# Fitting a minibinder to a fungal FHA domain

How can a small protein cover greasy side chains without stranding the charges beside them? That is the problem posed by this site, a patchwork of strands and loops on an FHA domain-containing protein from Basidiomycota. All structures here, and all verdicts on whether binding gains, loses or holds, come from computation rather than measurement.

Target sequence: MNHQTLVNRVKIGDCTFSKGKSNWMYYIIHVHRQSAYLFGRDRLVVDIPIDHPSSSKQHAVLQFRLVQTRNEFGDTKSLVKPFIIDLESANATLVNGEKIPQARYFGLGSGDVIEFGRSTREYVLSPET

Starting binder, 63 residues: MAAENDDRVVELSEEQQILLQLVYRLRKELEKLDDDDEDDEEKKIEFRAQYKIILEAMANDAQ

A model of the two together, with the target as the first chain:
């Protein structure tokens, strides 16, 4: 819809609920100035560090790709869509708790939960409000 | 089993596959570097710039 700035958030750690479960801490990552964001352990190289030993130094890329569609009147519209691609990591990338295929773009939607390796840190893609 | 995830998978174009191989070669070069060596630290910054160029080219390769 127009003028888009996407804001990713990172849920970190435990949350406190009425039933005594985890409490989520949010760390917001603004993803509006770059088409690609590299995740991994190597802080000097990546855009978004993953500080868990099970993650690869260059683990995965969050990538915003322009996708063209045509309406029924023949008008061409461009829409920027988010994708994740796993760079053949040692312990995989998960979306909504399930491993995604390596070395292929995987389409993301609002509210999808991304995890890297065995890290419990969750990354939730959310539109900017 | 997770059939939903298969619907979201997008195959790479031939051009994107070539670019991905450059990413893997760059990763191999980075693995040779020492995190504690200042000269290697500068090389990592330069490799990061190369990573960005390659990844942006992959994002813009729409066919």
């Amino acid at each position: 819809m127009n003028h888009q700035t996407l804001v990713n958030r990172v849920k970190i750690g435990d949350c406190t609920f009425s039933k005594g479960k985890s409490n989520w801490m949010y760390y917001i990552i603004h993803v509006h100035r770059q088409s690609a964001y590299l995740f991994g352990r190597d802080r000097l190289v990546v855009d978004i560090p993953i500080d868990h030993p099970s993650s690869s130094k260059q683990h995965a890329v969050l990538q915003f790709r322009l996708v063209q569609t045509r309406n029924e009147f023949g008008d061409t519209k461009s829409l920027v869509k988010p994708f994740i691609i796993d760079l053949e990591s040692a312990n995989a990338t998960l979306v909504n708790g399930e491993k995604i295929p390596q070395a292929r773009y995987f389409g993301l939607g609002s509210g999808d939960v991304i995890e890297f390796g065995r890290s419990t840190r969750e990354y939730v893609l959310s539109p900017e409000t | 089993m997770a059939a939903e995830n298969d619907d979201r998978v997008v195959e790479l174009s031939e051009e994107q596959q070539i670019l991905l191989q450059l990413v893997y070669r760059l990763r191999k070069e980075l693995e040779k570097l020492d995190d504690d060596d200042e000269d290697d630290e500068e090389k990592k910054i330069e490799f990061r710039a190369q990573y960005k160029i390659i990844l942006e080219a992959m994002a813009n390769d729409a066919q």

The binder meets the target with an N-terminal loop and two helices. Each candidate makes swaps in the current lead, initially the starting binder, and is compared with it.

## Candidate 1

Problem: A2L and D7P replace binder loop residues that make no lasting contact. For predicted binding, is this an upgrade or a downgrade?

Solution: An upgrade, and it becomes the current lead. L2 rests against target E98 and F106 and forms a backbone hydrogen bond with target K99, while P7 stays clear. Leucine plausibly fastens the loop's tip, though proline may also help by stiffening it.

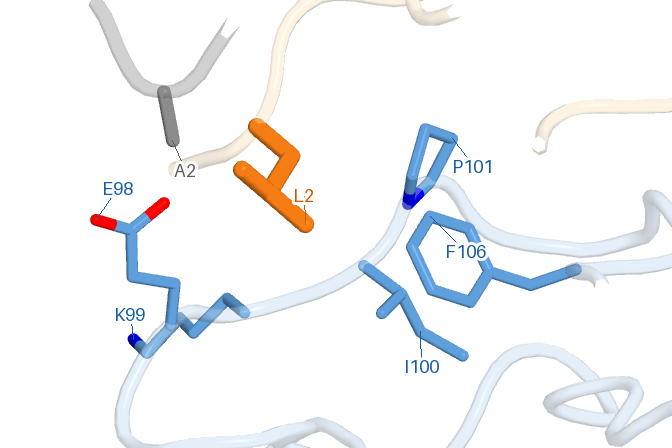
A2L near target E98, K99 and F106, with the old binder overlaid on the new pose, the old side chain gray, the new orange and target residues blue. Here and below, any dashes link polar atoms that lie close in one sampled model; the description keeps to bonds found in a majority of the models.

## Candidate 2

Problem: Binder R27 hydrogen-bonds to the target's L87 backbone, K44 pairs with target D42, and E56 grazes target S35 and Q63. Do R27I, K44E and E56R make a weaker predicted binder?

Solution: Yes, weaker. I27 meets target Q58 instead of L87, and R56 only brushes target Q63. E44 still touches target L44 and V45 but loses the salt bridge. An acid beside target D42 is a likely cost.

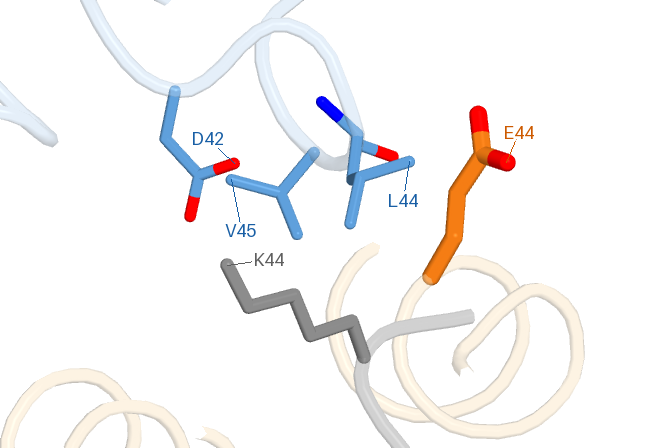
K44E beside target D42, L44 and V45.

## Candidate 3

Problem: Binder L12 lies against target I85 and Y105, L30 against V45, and K44 against D42, L44 and V45, while M58 skims the Y105 area. How does predicted affinity change with L12W, L30I, K44L and M58F?

Solution: It falls sharply. W12 leaves the target's I85 and Y105 for R104, and leucine at 44 cannot pair with target D42. I30 keeps its contact, and F58 remains peripheral. Tryptophan may be too bulky for leucine's niche, though the blame could be shared.

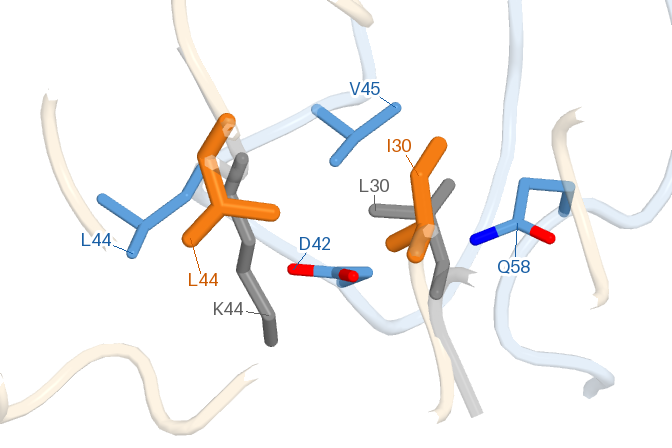
K44L and L30I with target D42, L44, V45 and Q58.

## Candidate 4

Problem: Binder E4 touches target P101 and pairs with R104, while Y24 contacts target L87 and hydrogen-bonds to E88. With E4A and Y24I, is predicted binding up, down or flat?

Solution: Down. A4 hardly reaches target P101, and I24 keeps only its contact with target E88. Both side chains are shorter and lose their polar groups, so either could contribute.

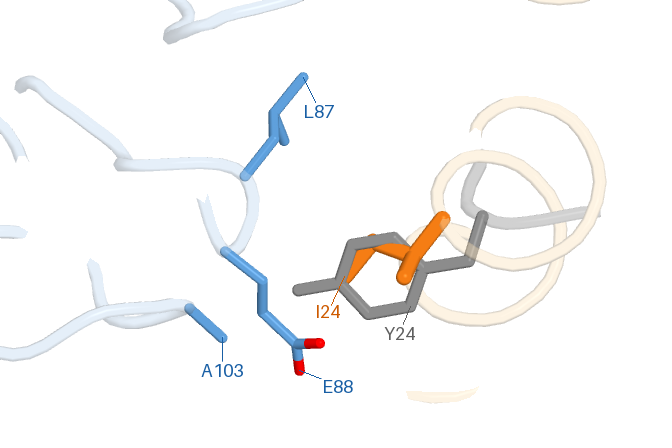
Y24I near target L87, E88 and A103.

## Candidate 5

Problem: Binder E4 and E11 both pair with target R104, and R27 bonds to the target's L87 backbone. Is combining E4R, E11P and R27M predicted to be deleterious?

Solution: No, it is about neutral, and the current lead stays. R4 touches target P101 but brings like charge near R104, and P11 makes no lasting contact. M27 lies along target Q58 and L87. Either the salt bridges matter little or methionine offsets their loss.

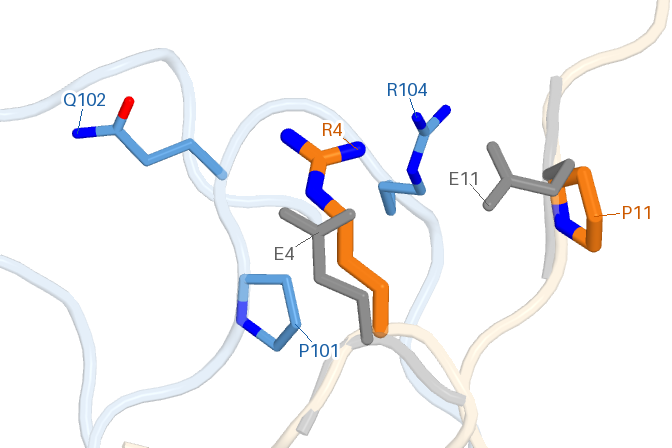
E4R and E11P near target P101, Q102 and R104.

## Candidate 6

Problem: Binder V9 nestles among target P101, R104 and F106, V10 bonds to the target's Y105 backbone, and E4 pairs with target R104. Do E4K, V9D and V10D leave predicted binding unchanged?

Solution: No, it goes far down. K4 loses contact, as does binder L2's backbone with target K99. D9 pairs with target R104 and D10 with target R65, yet these salt bridges apparently cannot replace valine's nonpolar fit against the target's P101 and F106.

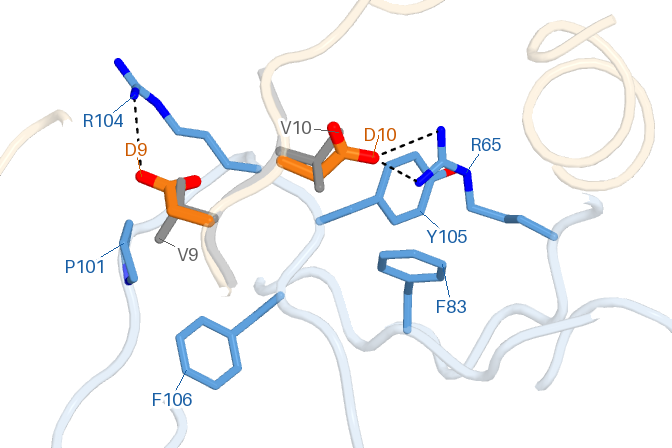
V9D and V10D among target R65, P101, R104, Y105 and F106.

## Candidate 7

Problem: In the second helix, binder Y51 touches target L38, V45 and Q58, and A59 touches target Q63. Is Y51H with A59E a predicted upgrade or downgrade?

Solution: Neither; a sideways move, and not kept. H51 only grazes tyrosine's partners, while E59 adds a hydrogen bond to target S35. The effects may cancel, or both may be small.

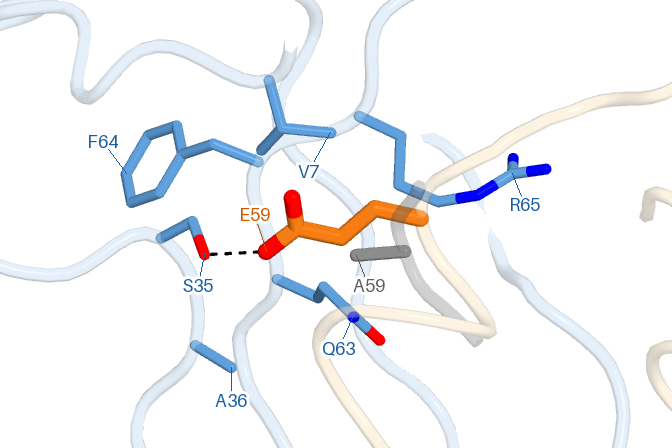
A59E near target S35, A36 and Q63.

## Candidate 8

Problem: V9W, V10A and R27N alter the binder's valine against target P101, R104 and F106, and its hydrogen-bond partners for the target's Y105 and L87 backbones. Is the predicted binder weaker?

Solution: Yes, much weaker. W9 keeps target R104 and F106 but loses P101. A10 preserves its backbone bond, while N27 touches target Q58 instead of L87. Tryptophan may overfill its space, and asparagine may lack the necessary reach.

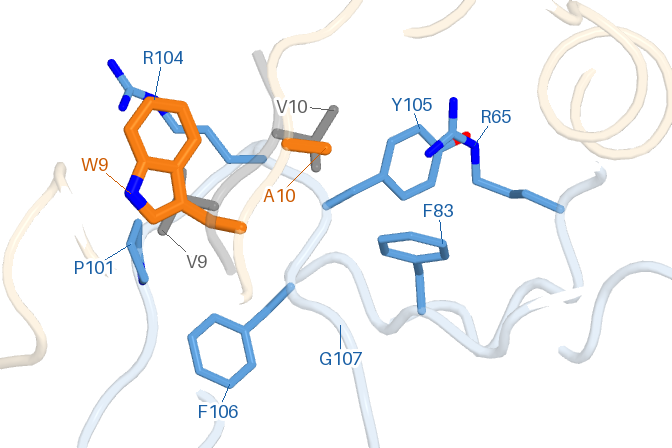
V9W and V10A near target P101, R104, Y105 and F106.

## Candidate 9

Problem: In the first helix, binder L20 touches target A103 and V23 touches target L87. Binder E31 and D61 have no lasting partners. What do L20F, V23I, E31N and D61I do to predicted affinity?

Solution: It rises, giving a new current lead. F20 spans target I85, L87 and A103, and N31 hydrogen-bonds to target Q58. I23 and I61 make only glancing contacts. Binder R27 gains a salt bridge to target E88 as Y24 withdraws. Better coverage of the greasy patch by phenylalanine is a plausible cause, though it is not tested alone.

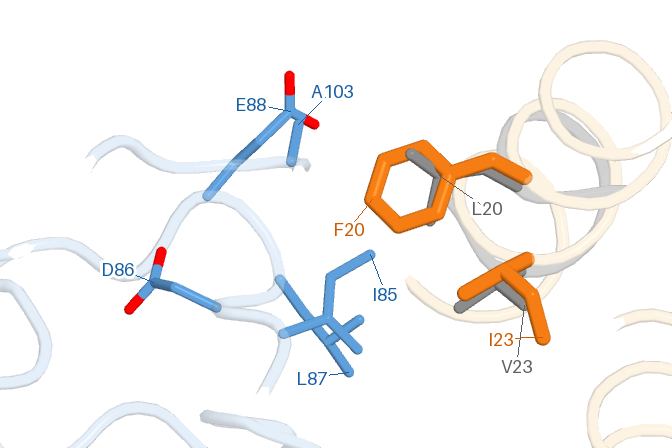
L20F and V23I beside target I85, L87, E88 and A103.

## Candidate 10

Problem: Binder E4 and V9 both meet target P101 and R104, I23 grazes target L87, and R27 engages target Q58, L87 and E88. With E4Q, V9I, I23V and R27K, is predicted binding up, down or flat?

Solution: Down. Q4 disengages, I9 keeps valine's partners, and V23 regains target L87. K27 holds only target Q58, and the binder's tip loses target K99. Lysine's narrower set of contacts and the loosened loop could each contribute.

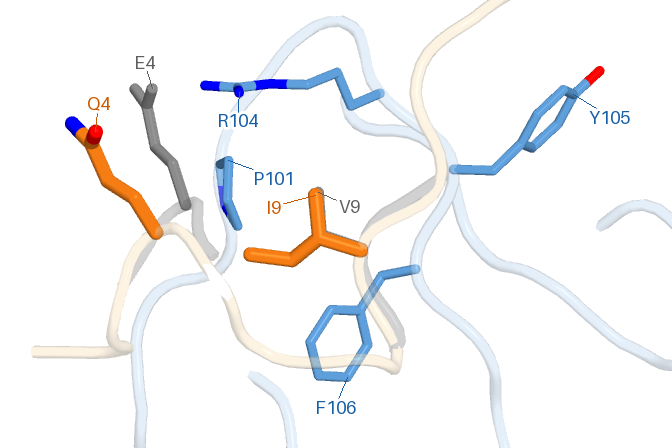
V9I and E4Q near target P101, R104 and F106.

## Candidate 11

Problem: Binder L12 sits against target I85 and Y105, and L55 against target A36 and V61. Are L12I and L55K predicted to be deleterious?

Solution: Yes, severely. The model no longer places the binder reliably, so new contacts cannot be read. Lysine probably suits the nonpolar patch poorly, and isoleucine's different branching may also hurt.

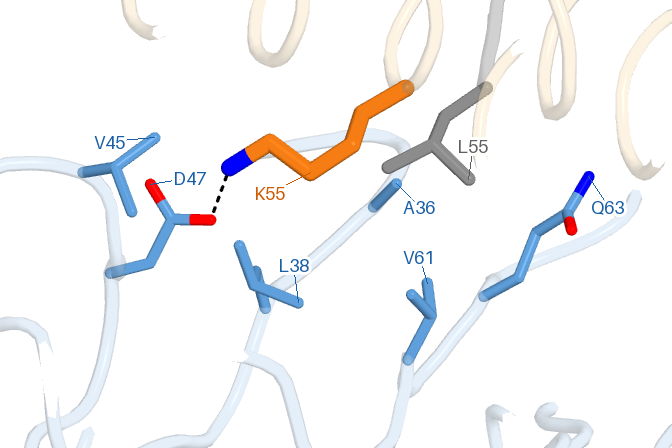
L55K with target A36, D47, V61 and Q63.

## Candidate 12

Problem: Binder D6 brushes target F106, and D35 sits near the like charge of target D42. Do D6N and D35E leave predicted binding unchanged?

Solution: Yes, essentially, so the current lead stays. N6 still brushes target F106, and E35 just reaches target K57. These conservative swaps at the rim probably have little to gain or lose.

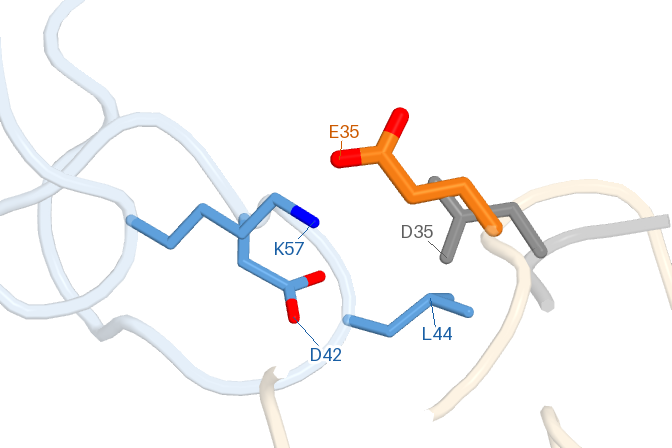
D35E near target D42, L44 and K57.

## Candidate 13

Problem: Binder R8 touches target F106 and bonds to the G107 backbone, while E56 hydrogen-bonds to target S35. Is R8K with E56A a predicted upgrade or downgrade?

Solution: Neither, and it is set aside. K8 preserves arginine's contacts and pairs with target D112, while A56 gives up its hydrogen bond. Lysine seems an adequate substitute, perhaps because the bond to target G107 uses only backbone atoms.

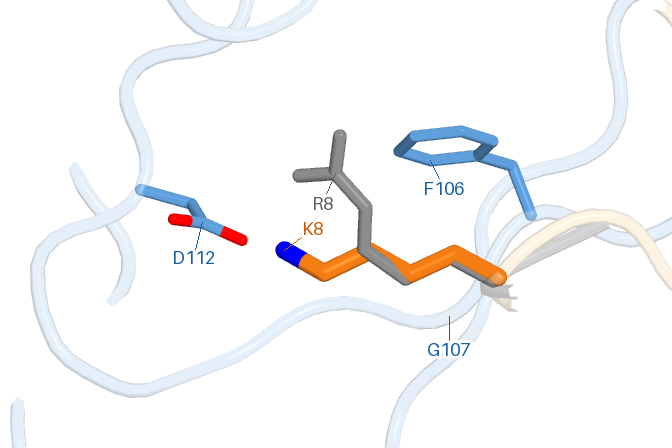
R8K beside target F106, G107 and D112.

## Candidate 14

Problem: Binder V9 meets target P101, R104 and F106, N31 bonds to target Q58, L55 covers target A36 and V61, and I61 grazes target R65 and L66. Do V9I, N31E, L55E and I61L weaken predicted binding?

Solution: Yes, greatly. I9 keeps its partners, but E31 and L61 lose theirs. E55 loses target V61 and brings negative charge near target D47. Both charged replacements for binder L55 accompany large drops, suggesting that this position needs a nonpolar side chain.

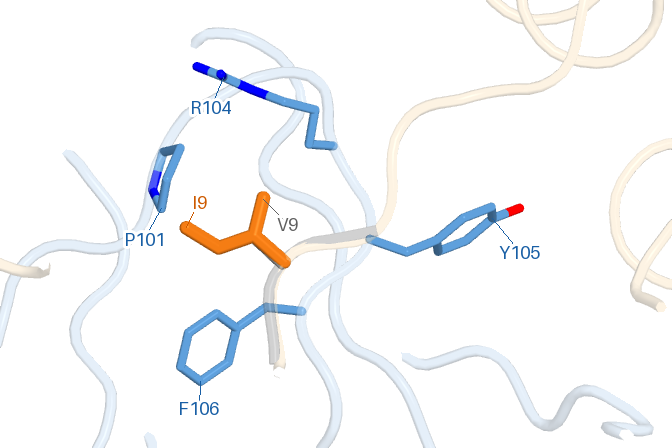
V9I among target P101, R104, Y105 and F106.

## Candidate 15

Problem: Binder M1 touches target K99, R8 meets target F106 and G107, K44 pairs with target D42, and M58 rests on target Y105. How does predicted affinity respond to M1Q, R8N, K44A and M58K?

Solution: It falls steeply, and no dependable arrangement of the complex emerges. Removing the salt bridge and putting charge against target Y105 are plausible costs, but contacts cannot settle the cause.

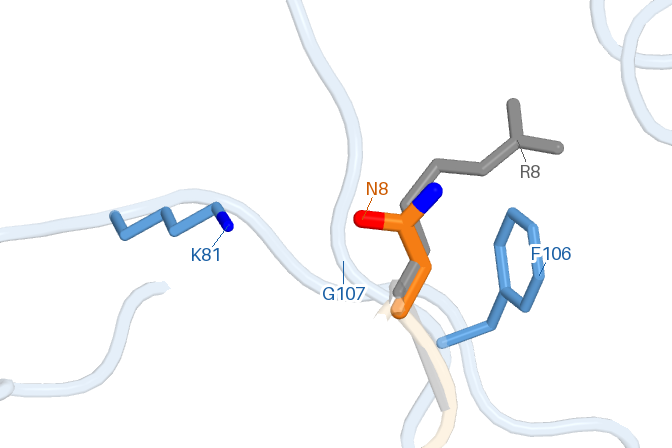
R8N with target K81, F106 and G107.

## Candidate 16

Problem: Binder V9 fits against target P101, R104 and F106, while Y24 now only skims target E88. With V9I and Y24F, is predicted binding up, down or flat?

Solution: Down. Both new residues keep the old partners, but the binder's tip loses target K99, and binder E4 loses target P101. Every candidate containing V9I fares worse and shifts that tip, hinting that the extra carbon displaces the loop, although the swap never appears alone.

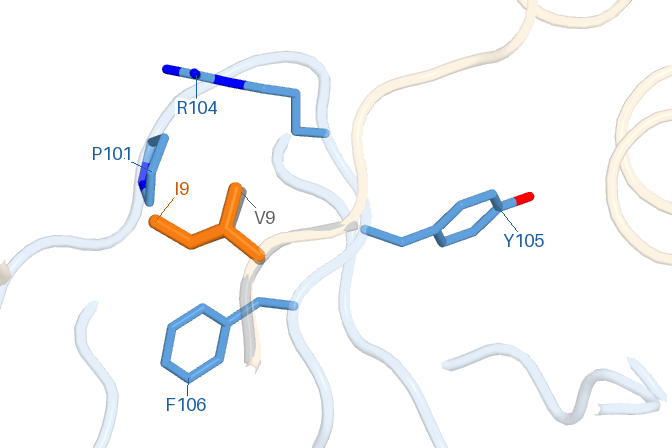
V9I against target P101, R104 and F106.

## Candidate 17

Problem: Binder M1 touches target K99, Y51 touches target L38, Q58 and L87, and I54 has no lasting partner. Are M1P, Y51V and I54T predicted to be deleterious?

Solution: No, they are advantageous, and this becomes the current lead. P1 only brushes target E98 and K99, and neither V51 nor T54 holds a contact. Binder R27 gains a hydrogen bond to target Q58 but loses its salt bridge to E88. The contacts do not explain the improvement.

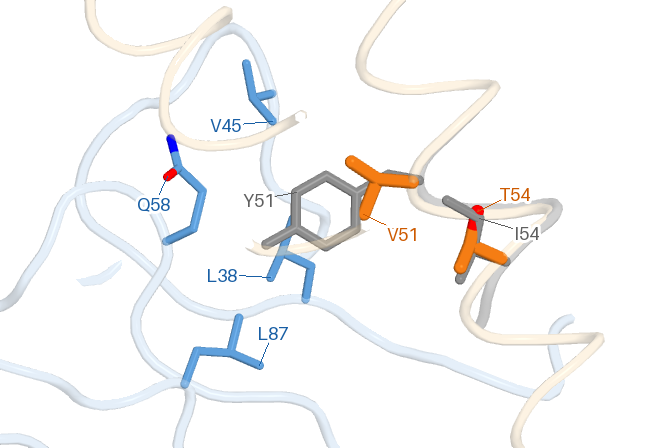
Y51V and I54T near target L38, V45, Q58 and L87.

## What this target wants

Candidate 17 is the best overall, with far better predicted binding than the start and a confidently modelled interface. It carries M1P, A2L, D7P, L20F, V23I, E31N, Y51V, I54T and D61I.

Final binder: PLAENDPRVVELSEEQQILFQLIYRLRKELNKLDDDDEDDEEKKIEFRAQVKITLEAMANIAQ

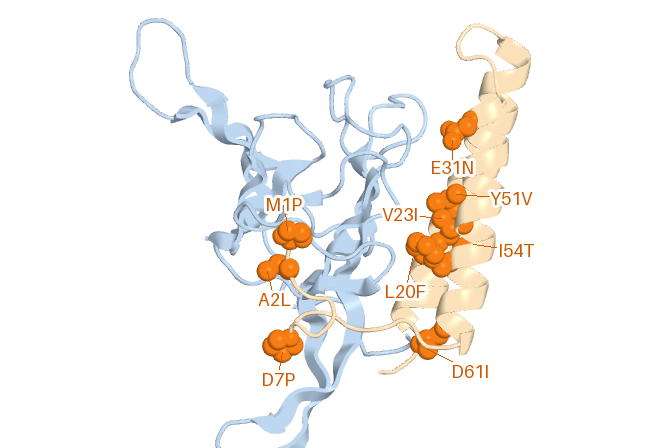
The final complex, with the target pale blue, the binder pale orange and side chains that differ from the start as orange spheres.

Because swaps come in groups, preferences at single positions remain inferences. The predictions favor a binder loop that makes backbone hydrogen bonds to target K99, Y105 and G107, with leucine at 2 against target F106 and compact valine at 9 between target P101 and F106.

They also favor well-fitted nonpolar side chains: binder L12 against target I85 and Y105, F20 across target I85, L87 and A103, L55 over target A36 and V61, and M58 on target Y105. Around these, they favor a long side chain at binder 27 that reaches target L87, asparagine at 31 for target Q58, and positive charge facing target D42 and D47, supplied by binder K44, R48 and K52.

The predictions argue against charge at binder 9, 55 or 58, extra bulk at 9 or 12, and loss of the lysine at 44. Tyrosine at binder 51 appears dispensable, and added salt bridges do not seem to make up for a lost nonpolar fit.